# Stepwise mutation of a nanobody against a glutaredoxin family protein

Target, a glutaredoxin family protein from sulfur-oxidizing symbionts (possibly a single domain): MVRLEFYYREGCHLCESMWHELGDYRSRNNLEFSCIDISRDESLETRYGDMVPVLAHGERVIGNYFLDPELLDAFLVNPD

Starting nanobody: EVQLVESGGGLVQAGGSLRLSCVASGINISGKQMAWYRQPPGNERDWVATIAGGRTVYADSVKGRFTVSRDNAKNTLYLQMNSLEPEDTATYYCWDNGRRIWGQGTLVTVSS

Predicted starting complex, target first:
Amino acid sequence: MVRLEFYYREGCHLCESMWHELGDYRSRNNLEFSCIDISRDESLETRYGDMVPVLAHGERVIGNYFLDPELLDAFLVNPD
Amino acid sequence: EVQLVESGGGLVQAGGSLRLSCVASGINISGKQMAWYRQPPGNERDWVATIAGGRTVYADSVKGRFTVSRDNAKNTLYLQMNSLEPEDTATYYCWDNGRRIWGQGTLVTVSS
């Protein structure tokens, strides 16, 4: 089971776009996503506010702004 | 103070072209998520295009006709609009996603 964090903000078009594009990944039994609204946490706003949407695993950012399926697939081969 | 100021709107005949500018002050827009939206008369504000990093994405209704670009030296976002149609008539707004601020808008009117 690989756990991924999806950091987003309401009203962010790229955030909605990336979440939709993650559809195939979201249906996989080996992946679990946590959706985190950064507007509810000042430290997350400071860290990710200029970067959303952010796809991460712990403190490791896999990608931001746009989904890169090749980068995500490469990460999933060896997540740690 | 962070401000976005749009300009370049006007009256143009169908099939014509316009280039809109959005000059930013108080922030550096290089690499950041910026967008163009438009509000047709009497309607909701609609997404037009987004630029973030080195990539751009467009609403289906404007693909192939509109191009977003950014001049980092002038801290300015552009929207080149070609093959304009009456349905493109709207007030066009610049949006900075990181600070969640709008410009004041510039009116584009496309006559048939």

The target site comprised the helical residues His13, Leu14 and Ser39 and the loop residues Arg9, Cys12, Gly49, Asp50, Val52, Tyr65, Phe66 and Leu67. Numbering runs sequentially along each chain and follows no antibody scheme.

All structures and binding effects here are model predictions, and experiments might show otherwise. Each step mutated the incumbent, the best design up to that point, and was judged against it.

## 1. Ala52Leu

Binder Ala52, in CDR2, packed against target Tyr65 and Phe66. Ala52Leu was predicted to render the binder far less potent. No reliable binding geometry emerged, suggesting too little room for leucine against these rings.

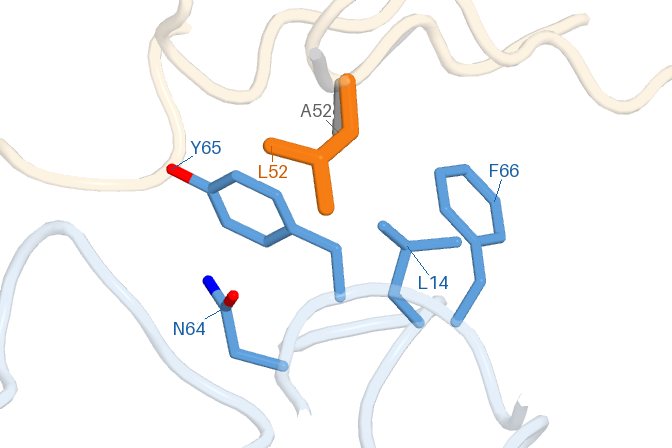
Ala52Leu overlaid on the earlier design's pose, with the old side chain gray, the new one orange, and target Leu14, Asn64, Tyr65 and Phe66 blue. Here and below, any dashes link polar atoms that lie close in one sampled model; the text goes by what most predictions agree on, which may be fewer bonds.

## 2. Arg100Ser

Binder Arg100, in CDR3, lay against target Arg9 despite their shared positive charge. With Arg100Ser applied, predicted binding was roughly maintained, and the incumbent stayed. Serine only grazed Arg9, while binder Tyr37 hydrogen-bonded to the target's Gly11 backbone, Trp95 met target Cys12, and the Gly98 backbone bonded to Arg9. These gains and reduced repulsion may have offset the lost packing.

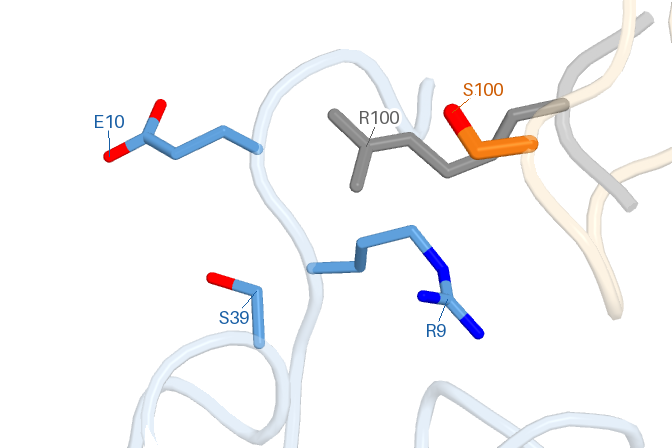
Arg100Ser with target Arg9, Glu10 and Ser39.

## 3. Met34Leu

Binder Met34, in CDR1, had no persistent contact with the target. Predicted affinity improved with Met34Leu, which entered the incumbent. Leucine made no steady contact either, and binder Lys32 lost its salt bridge to target Asp50. The contacts did not explain the gain, although an indirect effect on CDR1 was possible.

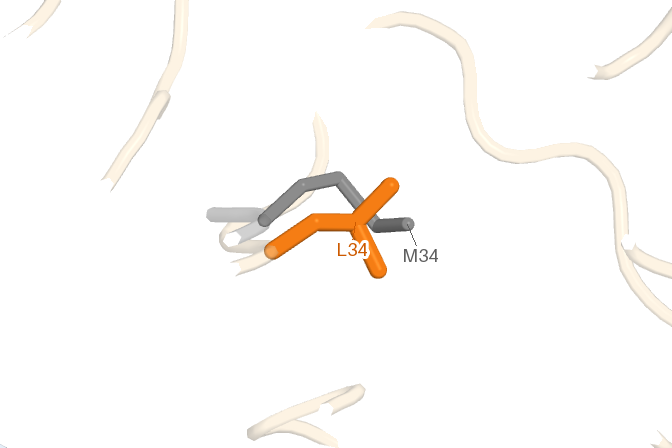
Met34Leu, with no target residue near enough to be drawn.

## 4. Arg100Phe

Binder Arg100, still resting on target Arg9, was replaced with phenylalanine. The variant was predicted to be a much worse binder than the incumbent and could not be placed reliably. Aromatic rings can stack on arginine, but this rigid side chain may have fitted poorly where a flexible one had lain.

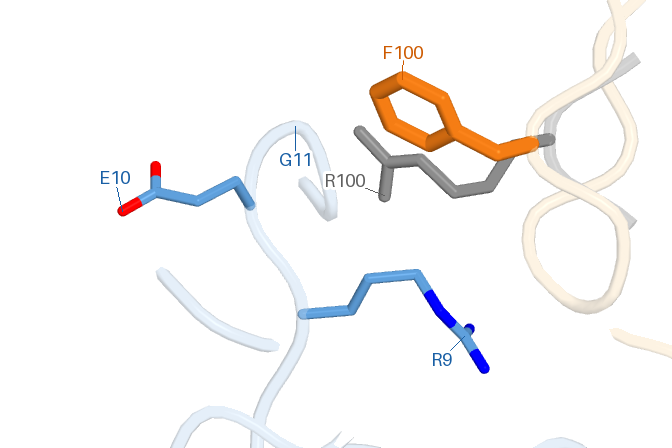
Arg100Phe with target Arg9, Glu10 and Gly11.

## 5. Arg99Phe

Binder Arg99, in CDR3, formed a salt bridge with target Asp50. Arg99Phe rendered the binder far less potent in the prediction, and its placement became uncertain. Phenylalanine offers a carboxylate neither an opposite charge nor a hydrogen-bond donor, which probably contributed.

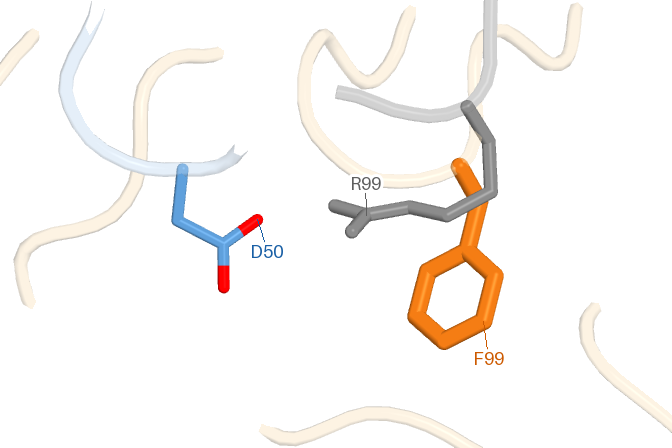
Arg99Phe with target Asp50.

## 6. Gly53His

Binder Gly53, in CDR2, only brushed target Tyr65. With Gly53His applied, computed binding was reduced. Histidine packed on Tyr65, and the salt bridge from binder Lys32 to target Asp50 returned. The added contacts did not account for the loss; the loop may have needed glycine's backbone freedom.

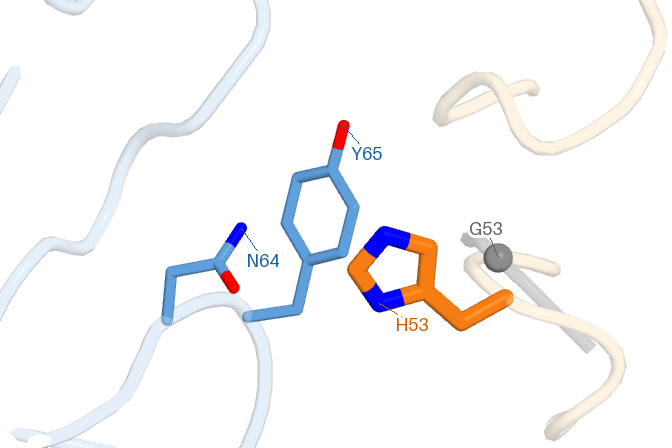
Gly53His with target Asn64 and Tyr65.

## 7. Asn97Gly

Binder Asn97, in CDR3, hydrogen-bonded through its backbone to target Arg9. Predicted affinity diminished with Asn97Gly. The backbone bond survived, while binder Lys32 regained its salt bridge to target Asp50 but stopped packing against it. The asparagine side chain may therefore have helped to shape the loop.

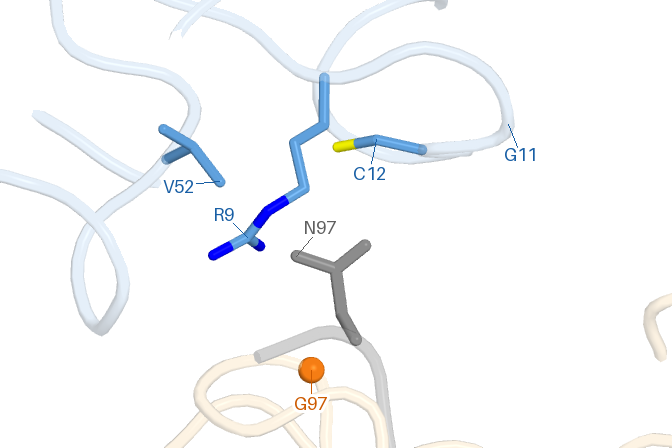
Asn97Gly with target Arg9, Gly11, Cys12 and Val52.

## 8. Asn97Trp

The same binder asparagine, with its backbone bond to target Arg9, was changed to tryptophan. This variant was modelled as a worse binder than the incumbent. Trp97 kept the bond and packed on target Gly11 and Cys12, and binder Val57 reached target Leu14. Binder Lys32 again traded packing on target Asp50 for a salt bridge. The extra surface apparently did not compensate for losing asparagine.

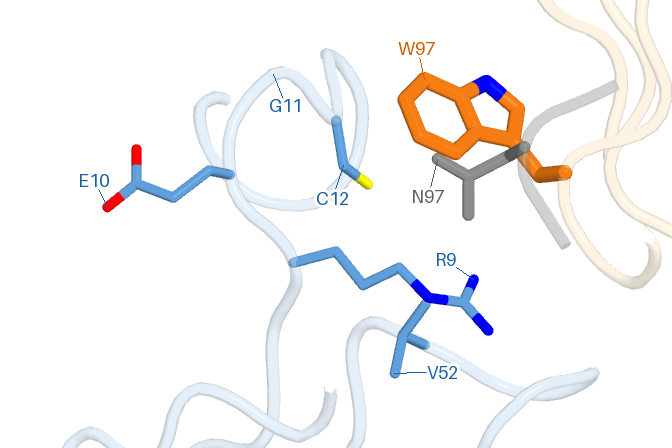
Asn97Trp with target Arg9, Glu10, Gly11, Cys12 and Val52.

## 9. Ala52Phe

Binder Ala52, lying against target Tyr65 and Phe66, was replaced with phenylalanine. The mutation was predicted to render the binder far less potent. As with leucine, no dependable arrangement was found, so limited space probably outweighed any opportunity for aromatic stacking.

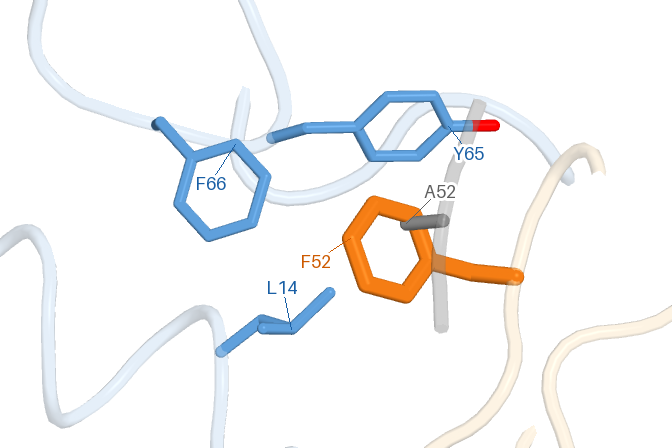
Ala52Phe with target Leu14, Tyr65 and Phe66.

## 10. Gln33Tyr

Binder Gln33, in CDR1, packed on target Leu14 and Tyr65 and hydrogen-bonded to the Val52 backbone. With Gln33Tyr applied, predicted binding was greatly enhanced, and the variant became the incumbent. Tyrosine kept that packing, added target Cys12, and bonded instead to the backbone of His13 and Leu14. Binder Lys32 also recovered its salt bridge with target Asp50. The ring probably filled a nonpolar patch while its hydroxyl satisfied backbone groups of the helix.

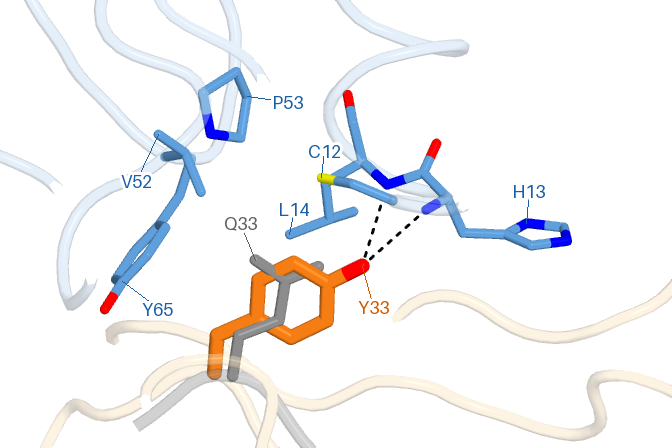
Gln33Tyr with target Cys12, His13, Leu14, Val52, Pro53 and Tyr65.

## 11. Asn97Tyr

Binder Asn97, still bonded through its backbone to target Arg9, was changed to tyrosine. Predicted affinity fell steeply versus the incumbent. Tyr97 packed on target Cys12 and Val52, but the Arg9 bond disappeared, as did the packing of binder Lys32 on target Asp50. Like the other replacements, tyrosine may have disturbed a loop conformation supported by asparagine.

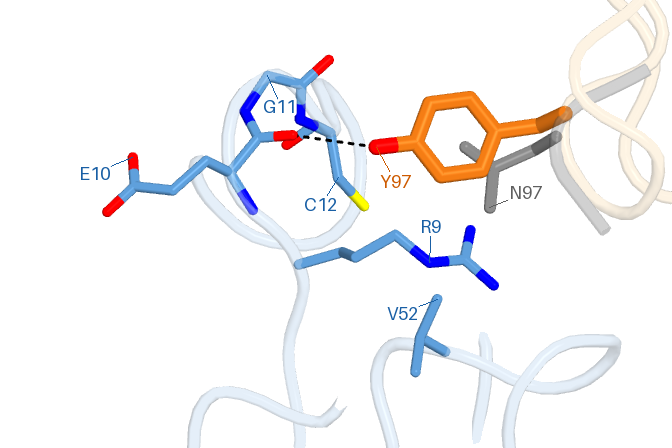
Asn97Tyr with target Arg9, Glu10, Gly11, Cys12 and Val52.

## 12. Val57Ala

Binder Val57, in CDR2, packed on target Phe66 in the incumbent. The Val57Ala variant was predicted to be about as good a binder and was not carried forward. Alanine scarcely reached Phe66, suggesting that this contact contributed little.

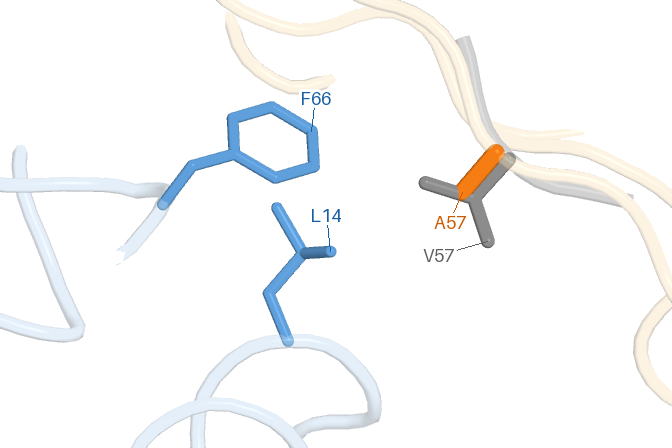
Val57Ala with target Leu14 and Phe66.

## 13. Gly98Tyr

Binder Gly98, in CDR3, made a backbone hydrogen bond to target Arg9. Gly98Tyr rendered the binder less potent in the model. Tyrosine packed on target Gly49 and Asp50 instead, while binder Asn97 lost its bond to Arg9 and binder Arg99 its salt bridge to Asp50. The ring likely displaced the loop from these polar partners.

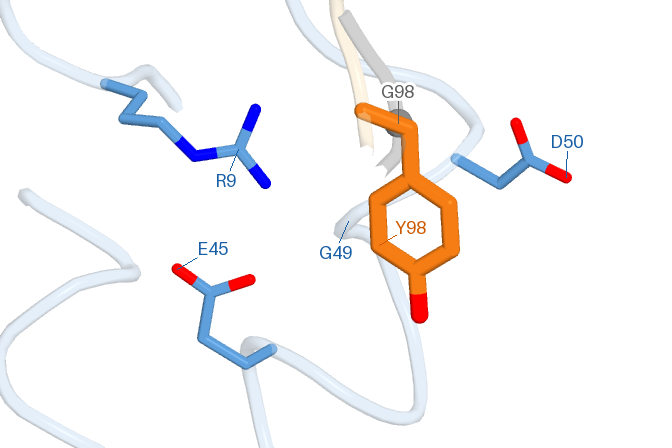
Gly98Tyr with target Arg9, Glu45, Gly49 and Asp50.

## 14. Arg100Asn

Binder Arg100 lay against target Arg9 and, in this incumbent, also formed a salt bridge with target Glu45. With Arg100Asn applied, binding was expected to be reduced. Asparagine retained the Arg9 packing but not the salt bridge, and binder Asn97 gained a bond to the target's Val52 backbone. Losing Glu45 may have mattered; serine had been tolerated in a design lacking that bridge.

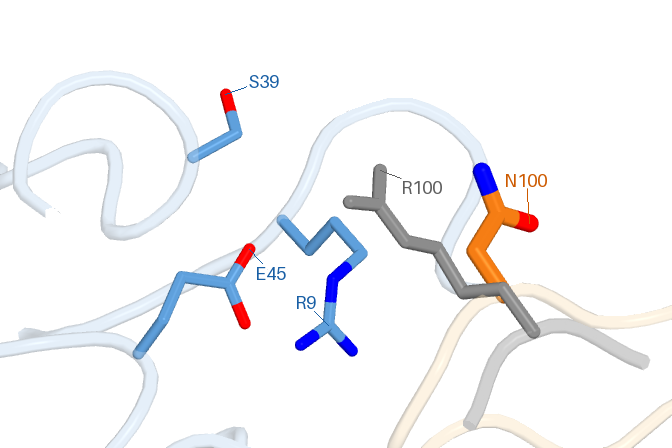
Arg100Asn with target Arg9, Ser39 and Glu45.

## 15. Thr50Ile

Binder Thr50, in CDR2, packed on target Leu14. Predicted affinity improved with Thr50Ile, which joined the incumbent. Isoleucine touched target His13 as well as Leu14, and the binder's Tyr33 backbone gained a hydrogen bond to target Tyr65. Isoleucine keeps threonine's branching but is longer and nonpolar, which probably suited this face of the helix.

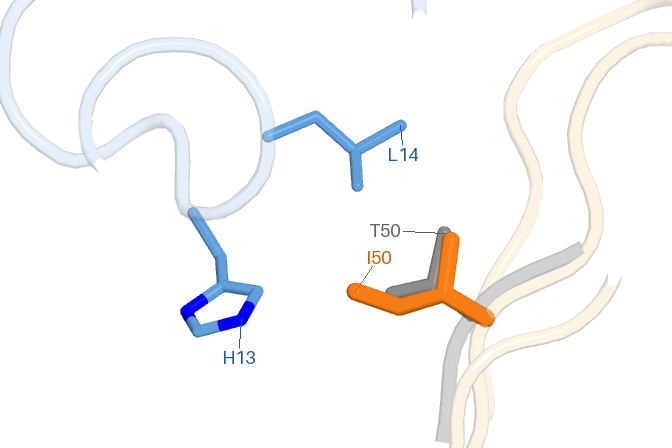
Thr50Ile with target His13 and Leu14.

## 16. Tyr33Gln

Binder Tyr33 packed on target Leu14 and Tyr65 and hydrogen-bonded to Tyr65 and the His13 and Leu14 backbone. The Tyr33Gln reversion was predicted to be a far worse binder than the incumbent. Glutamine still touched Leu14 and Tyr65, but exchanged those bonds for its original one to the target's Val52 backbone, and binder Lys32 stopped packing on target Asp50. Tyrosine thus appeared to remain important alongside Ile50.

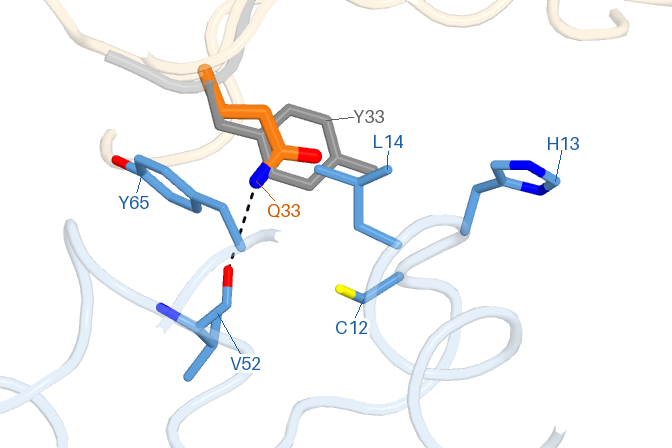
Tyr33Gln with target Cys12, His13, Leu14, Val52 and Tyr65.

## Final design and preferences of the target

The best design came from step 15 and carried Gln33Tyr, Met34Leu and Thr50Ile. Its interface was modelled with confidence, and it was predicted to bind far better than the starting nanobody.

Final sequence: EVQLVESGGGLVQAGGSLRLSCVASGINISGKYLAWYRQPPGNERDWVAIIAGGRTVYADSVKGRFTVSRDNAKNTLYLQMNSLEPEDTATYYCWDNGRRIWGQGTLVTVSS

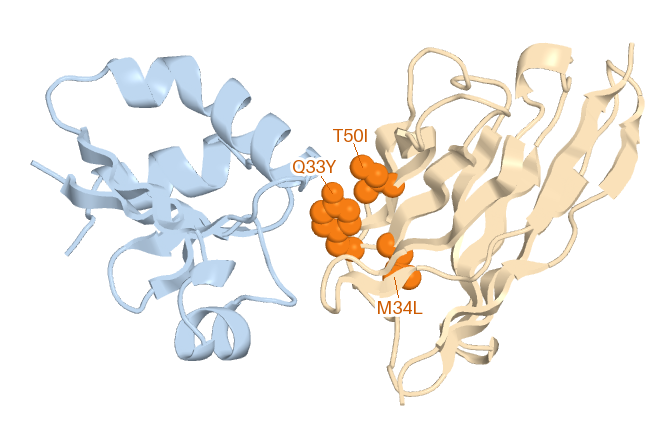
The final complex, with the target pale blue, the binder pale orange, and side chains differing from the start as orange spheres.

The predictions favored close coverage of target His13, Leu14, Tyr65 and Phe66. Binder position 33 benefited most, from a tyrosine combining ring packing with hydrogen bonds to the helix backbone. Position 50 preferred nonpolar isoleucine, which shared target His13 with framework Trp47. Position 52 favored small alanine and position 53 glycine, whereas position 57 tolerated trimming. Leucine at 34 helped without steady target contact.

Toward target Arg9 and Asp50, the predictions favored the original CDR3: Asn97 and Gly98 for backbone bonds to Arg9, and positively charged Arg99 for Asp50. Arginine at binder position 100 was never bettered, despite the like charge nearby. The salt bridge from binder Lys32 to Asp50 did not track the outcomes, although every loss of its packing accompanied weaker predicted binding.

The changes to avoid, on these predictions, were added bulk at binder positions 52 and 53 and aromatic residues at 97 through 100, even where they created new contacts.